Side-chain preferences of a minibinder against a bacterial Roadblock/LAMTOR2 protein

The starting design is a 63-residue minibinder that lays one strand and one helix against a bacterial Roadblock/LAMTOR2 domain-containing protein. All structures and effects on binding described here are computed predictions, presumably sensible estimates but not measurements.

Target sequence: MQKKLESLKKINGFLAAGLFSPDGELIVEVNVSQTMKLAEVGALANDVLLKSQEETDIMGVGRGSFIHIVAPKANILMRCLNENTDFHMSEAGRAHIHMMVVLEAEGNIALAKMQLEKVLLDLAADVR

Starting binder sequence: MRDDDEVEISTEPIPGGRYRLRLRFTFADDPDAWLELSIEVPAAFPDSREGALRLARRLLGAR

The binder's third strand pairs with a target strand, with backbone hydrogen bonds running from binder E36, S38 and E40 to target V70, H68, F66 and S65. Binder L37, I39 and V41 rest on a largely nonpolar surface formed by target V48, S52, T56, V61 and I67. At one end of the strand, binder W34 covers target V70, A71 and P72, and at the other a loop meets target V61. The binder's helix lies against a target helix through L55 and L59, while its R54 and R58 form salt bridges with the acidic patch of target E54 and E55. Each trial is compared with the parent sequence, meaning the best design up to that point, and all mutations are in the binder.

The first trial combines R20->L, E40->L and A44->S, and the variant is predicted to bind more weakly. In the parent sequence, E40 forms salt bridges with target R79 and K113, R20 sits near the like charge of K113, and A44 grazes target V61. Leucine at position 40 cannot keep those salt bridges, but the variant has no reliable placement on the target, and the loss cannot be assigned to any one mutation.

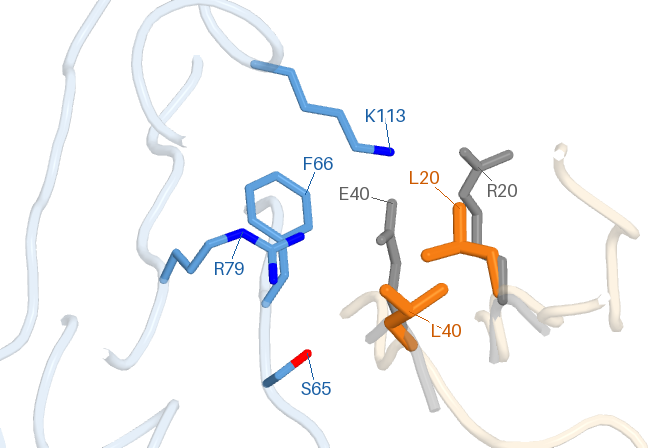
E40->L and R20->L overlaid on the parent pose near target S65, F66, R79 and K113, with old side chains in gray, new ones in orange and target residues in blue. Each close-up shows one of several predicted models, with close polar atoms joined by dashes; some don't hold up in repeat predictions, and the text doesn't count them.

With E36->R, predicted affinity stays about the same. Both residues hydrogen bond to target V70 through the backbone and lie against that valine. Neither interaction requires a particular charge, which may explain why the reversal is tolerated.

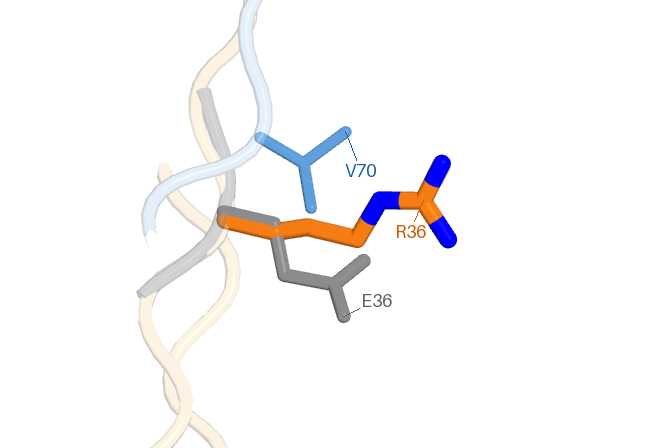
E36->R beside target V70.

R63->K, at the binder's C-terminus, is expected to make little difference to binding. Neither the arginine nor the lysine has a lasting contact with the target, and the positive charge is conserved.

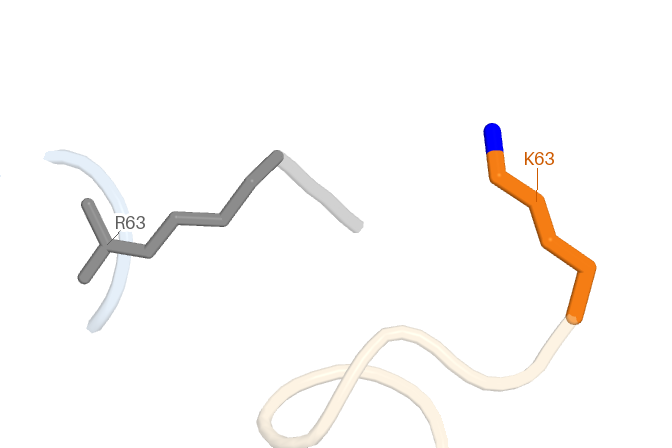
R63->K, with the old binder overlaid on the new pose and no target residue near enough to draw.

The mutation E40->R leaves predicted binding essentially unchanged. Arginine keeps the backbone bonds to target S65 and F66 and still leans on the F66 ring. It trades the salt bridges with target R79 and K113 for one with target E117, and it comes near the positive R79 while binder R18 ceases to. These electrostatic changes may roughly cancel, and the original salt bridges appear dispensable.

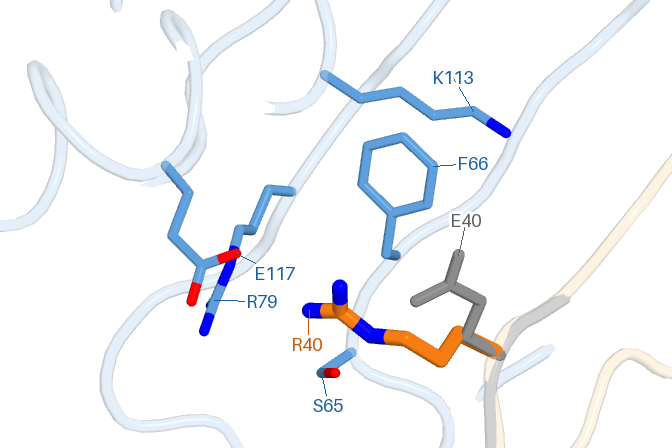
E40->R among target S65, F66, R79, K113 and E117.

At the same position, E40->P is predicted to bind more tightly. Proline retains only the packing against target F66, giving up the backbone hydrogen bonds and the salt bridges. Binder L35 and I39 also lose touch with target I69 and I67, respectively, and binder R18 is no longer close to target R79. A rigid nonpolar ring against phenylalanine, or less repulsion at R18, could help, but the contacts do not readily explain the gain. P40 enters the parent sequence.

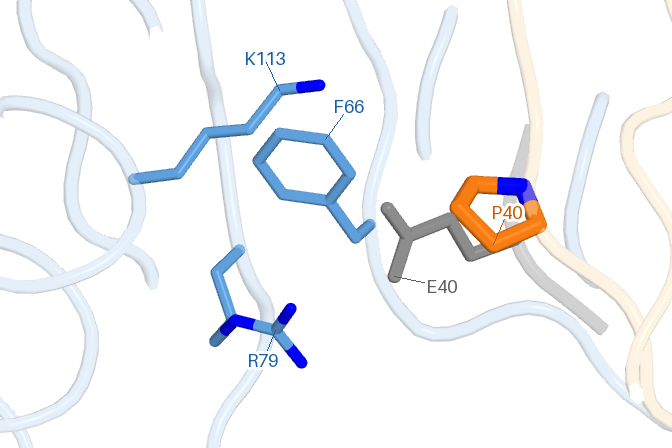
E40->P with target F66, R79 and K113.

F45->A, in the loop after the pairing strand, is expected to enhance affinity. The phenylalanine lies on target G60 and V61, whereas alanine only brushes target M59 and V61. Since less contact gives a better result, the bulky ring may hinder the way the two loops settle together. A45 is carried forward.

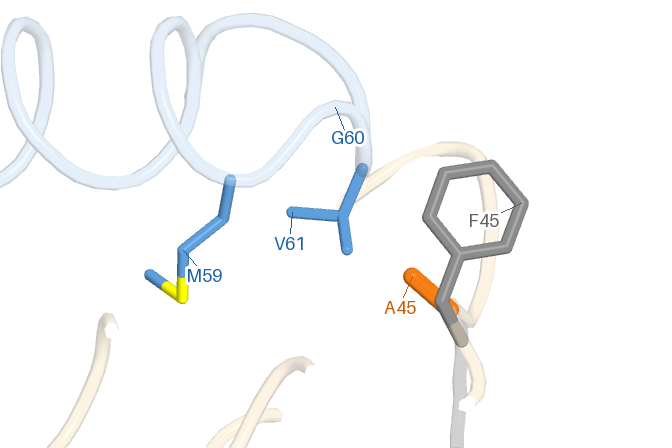
F45->A next to target M59, G60 and V61.

In the binder's helix, L55->R is expected to reduce affinity sharply. The leucine fits against target K51, S52 and E55, and the arginine variant cannot be placed with confidence. Although lysine and glutamate have charged tips, their stems are hydrocarbon. Leucine probably suits this closely packed spot, where a long charged side chain would be hard to accommodate.

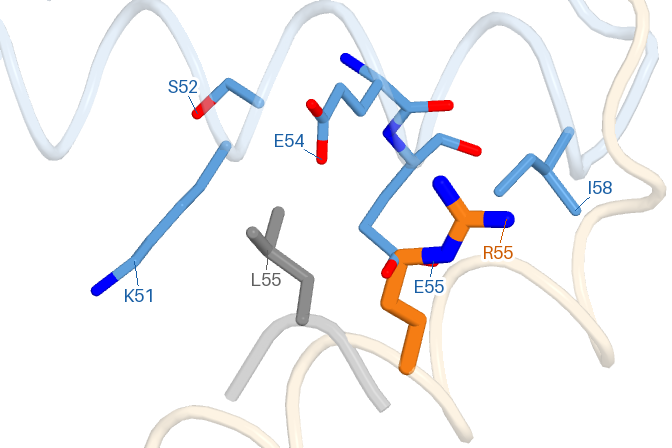
L55->R overlaid on the parent pose, with target K51, S52, E54, E55 and I58.

Together, E36->I, P40->E and L59->V give about the same predicted affinity as the parent sequence, and they are not kept. I36 preserves the contacts with target V70, and E40 regains a backbone bond to target F66 and a salt bridge with target K113. The shorter V59 still reaches target V48 but no longer K51, which gains a hydrogen bond with binder R58 involving the backbone. Binder L35 and I39 recover their packing on the target strand. Gains and losses may offset one another here.

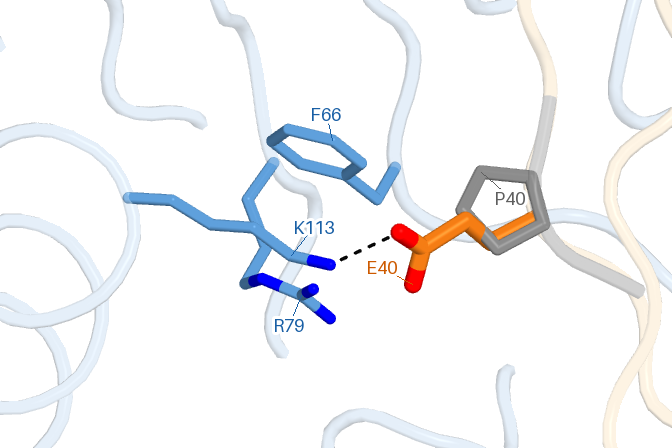
P40->E facing target F66, R79 and K113.

Made alone, E36->I yields a variant predicted to bind far more weakly. The glutamate pairs with target V70, but no dependable pose emerges with isoleucine. The same mutation is tolerated in the preceding trial, so its effect seems to depend on the rest of the sequence. One possibility is that a strand already short of backbone bonds at P40 is sensitive to changes at its other end.

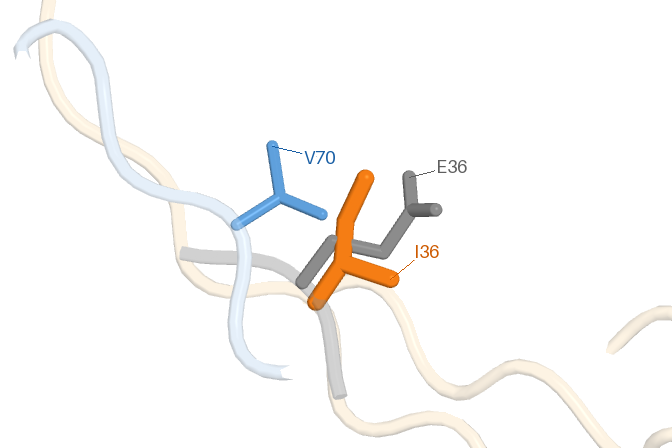
E36->I overlaid on the parent pose beside target V70.

G51->N, in the binder's helix, is expected to reduce affinity. Glycine makes only glancing contact with target E55 and M59. Asparagine presses against M59, and binder L35 picks up target I69, yet the added contact brings no benefit. The absence of a side chain may be what lets the helices approach comfortably.

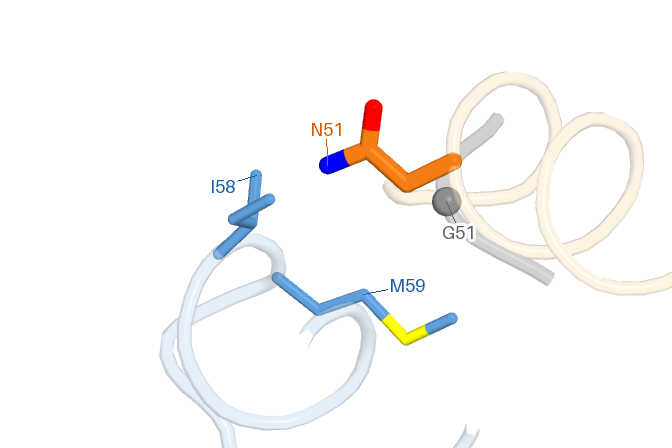
G51->N near target I58 and M59.

With E36->H, the binder is predicted to bind much more weakly. The glutamate's contacts with target V70 give way to an uncertain placement, so no specific interaction can be blamed. Both single replacements of E36 in the presence of P40 fare badly, which fits the idea that this form of the strand tolerates little change there.

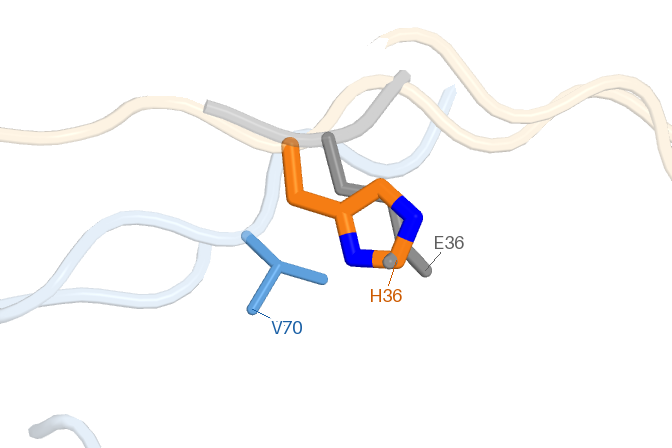
E36->H and target V70.

The combination of R18->L, E36->I and P40->E is expected to enhance affinity. I36 holds the contacts with target V70, E40 restores its backbone bond to target F66 and its salt bridge with K113, and binder I39 again meets target I67. Position 18 has no persistent target contact before or after. The earlier combination with L59->V in place of R18->L is neutral, so removing a positive charge from the vicinity of target R79 may help, although no variant isolates that effect. All three mutations pass into the parent sequence.

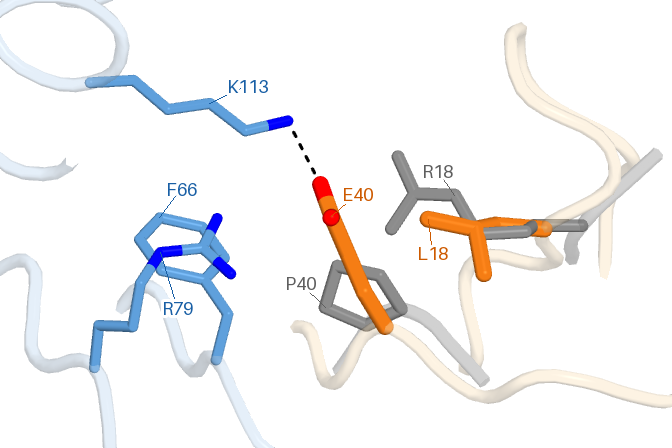
P40->E and R18->L with target F66, R79 and K113.

A43->R has no appreciable effect on predicted binding. Arginine keeps alanine's backbone bond and packing with target V61 and adds a hydrogen bond to the backbone of target G60. Such a bond from a flexible side chain competes with water and may be worth little. The parent sequence retains alanine.

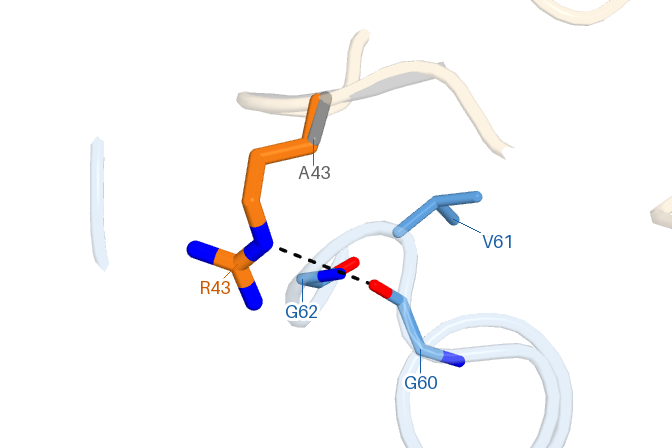
A43->R along target G60, V61 and G62.

The S48->V variant, altered early in the binder's helix, is predicted to bind more tightly. Serine only skims target M59, while valine lightly touches both M59 and V61, and binder P42 gains packing against V61. The contacts are modest, but a small hydrophobic group plausibly suits these nonpolar neighbours better than a hydroxyl does. The mutation is adopted.

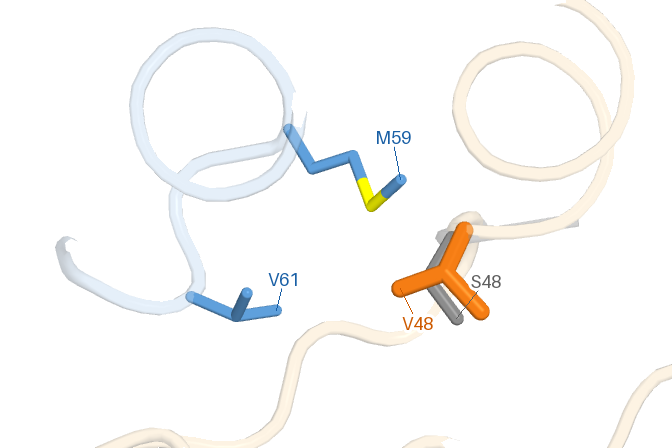
S48->V beside target M59 and V61.

For G51->I, a large reduction in affinity is expected. Isoleucine lies against target M59, which glycine hardly reaches, but binder L21 loses its own contact with M59 and binder I39 loses target T56. Polar and nonpolar replacements have now both done worse than glycine, which points to size as the problem. A side chain here probably wedges the surrounding interface apart.

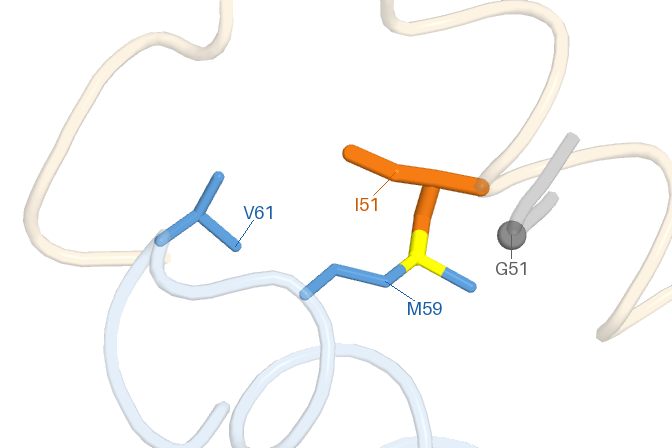
G51->I with target M59 and V61.

A variant carrying R20->F, I39->Q and A45->S is predicted to bind far more weakly. F20 removes a like charge near target K113 but scarcely touches that residue, and S45 keeps alanine's faint contacts with target M59 and V61. The larger change is at position 39, where isoleucine spans target S52, T56 and I67, while glutamine contacts only S52, to which it hydrogen bonds. Loss of this central nonpolar packing is a likely cause, though the three mutations are not separated.

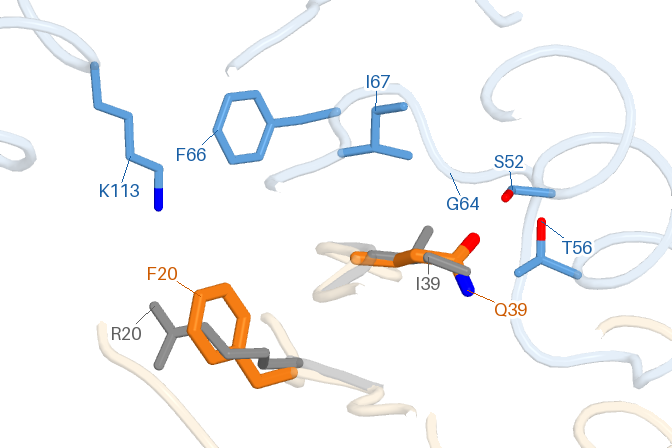
I39->Q and R20->F with target S52, T56, G64, F66, I67 and K113.

Introducing R20->D, W34->M and I39->Y is expected to reduce affinity greatly. D20 forms no stable salt bridge with target K113. M34 merely grazes target V70, where tryptophan covers V70, A71 and P72, and Y39 keeps target S52 but loses T56 and I67. Binder L21, L35 and L37 also lose contact with target M59, A71 and V48, respectively. This broad loosening could reflect an oversized ring at position 39, the missing tryptophan, or the mutations acting together.

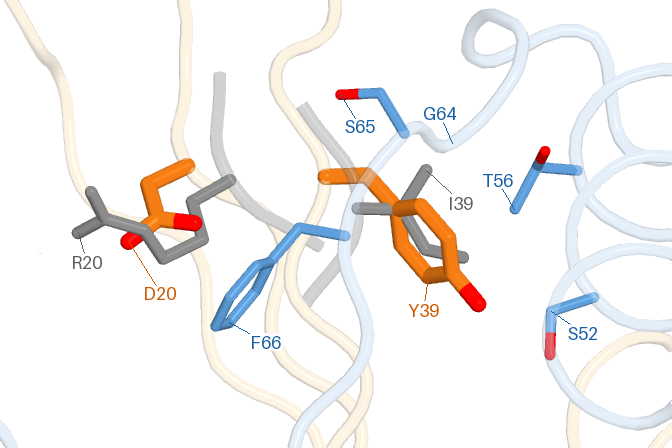
I39->Y and R20->D, with the old binder overlaid on the new pose, near target S52, T56, G64, S65 and F66.

With F25->I, A43->R and L59->V, the binder is predicted to bind more tightly. Position 25 has no sustained contact with the target in either form, and R43 holds target V61 as alanine does. V59 keeps target V48 and releases K51, which again gains a hydrogen bond with binder R58. Binder L35 gains target I69, while P42 loses target V61. A43->R alone is neutral in an earlier parent sequence, but the source of this gain remains unresolved. All three mutations are kept.

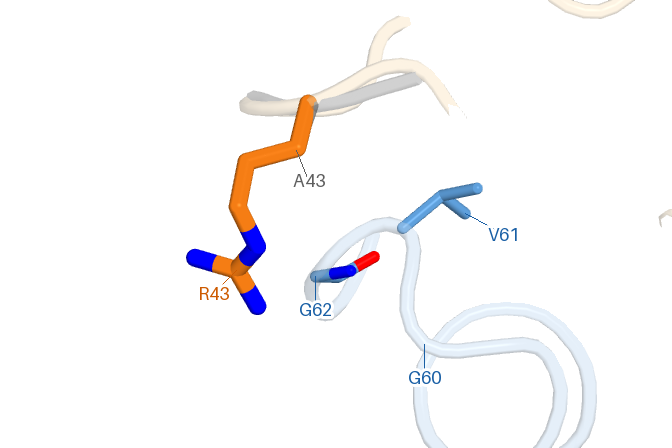
A43->R beside target G60, V61 and G62.

The mutation I39->L is expected to reduce affinity. Leucine maintains contact with target S52 and I67 but misses T56, and the return of binder P42 to target V61 evidently does not compensate. Because the two side chains have the same size and similar hydrophobicity, the preference probably reflects shape, with isoleucine's branch near the backbone fitting the site better.

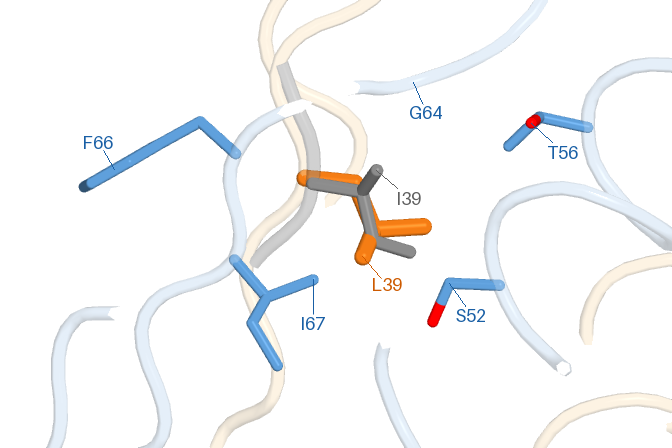
I39->L among target S52, T56, G64, F66 and I67.

The best design overall is therefore the one produced by F25->I, A43->R and L59->V, which also inherits R18->L, E36->I, F45->A and S48->V. Position 40 has returned to its original glutamate. This design is predicted to bind far more tightly than the starting one, and its interface is modelled with confidence.

Final binder sequence: MRDDDEVEISTEPIPGGLYRLRLRITFADDPDAWLILSIEVPRAAPDVREGALRLARRVLGAR

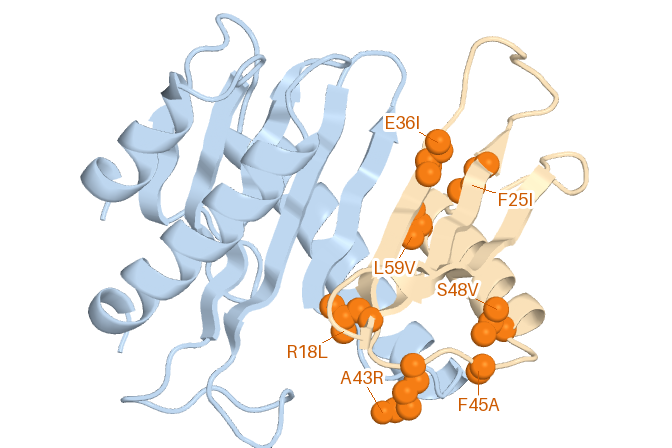
The whole final complex, with the target in pale blue, the binder in pale orange and side chains that differ from the start as orange spheres.

Against this target, the predictions favor a binder strand that pairs with the backbone from target F66 to V70 and presents nonpolar L37, I39 and V41, flanked by W34 at one end and a backbone bond from position 43 to target V61 at the other. Isoleucine is the best residue tried at position 39. Position 40 rests on target F66 as glutamate, arginine or proline, but isoleucine at position 36 fares well only in designs that also have E40. In the binder's helix, the favored arrangement has leucine at 55 and glycine at 51, with R54 and R58 retained opposite the target's glutamates. Near target M59 and V61, small nonpolar residues are preferred, namely alanine at binder position 45 and valine at 48. The predictions argue against added bulk at position 51, a large ring at 45, arginine at 55, and polar, aromatic or differently branched replacements for I39.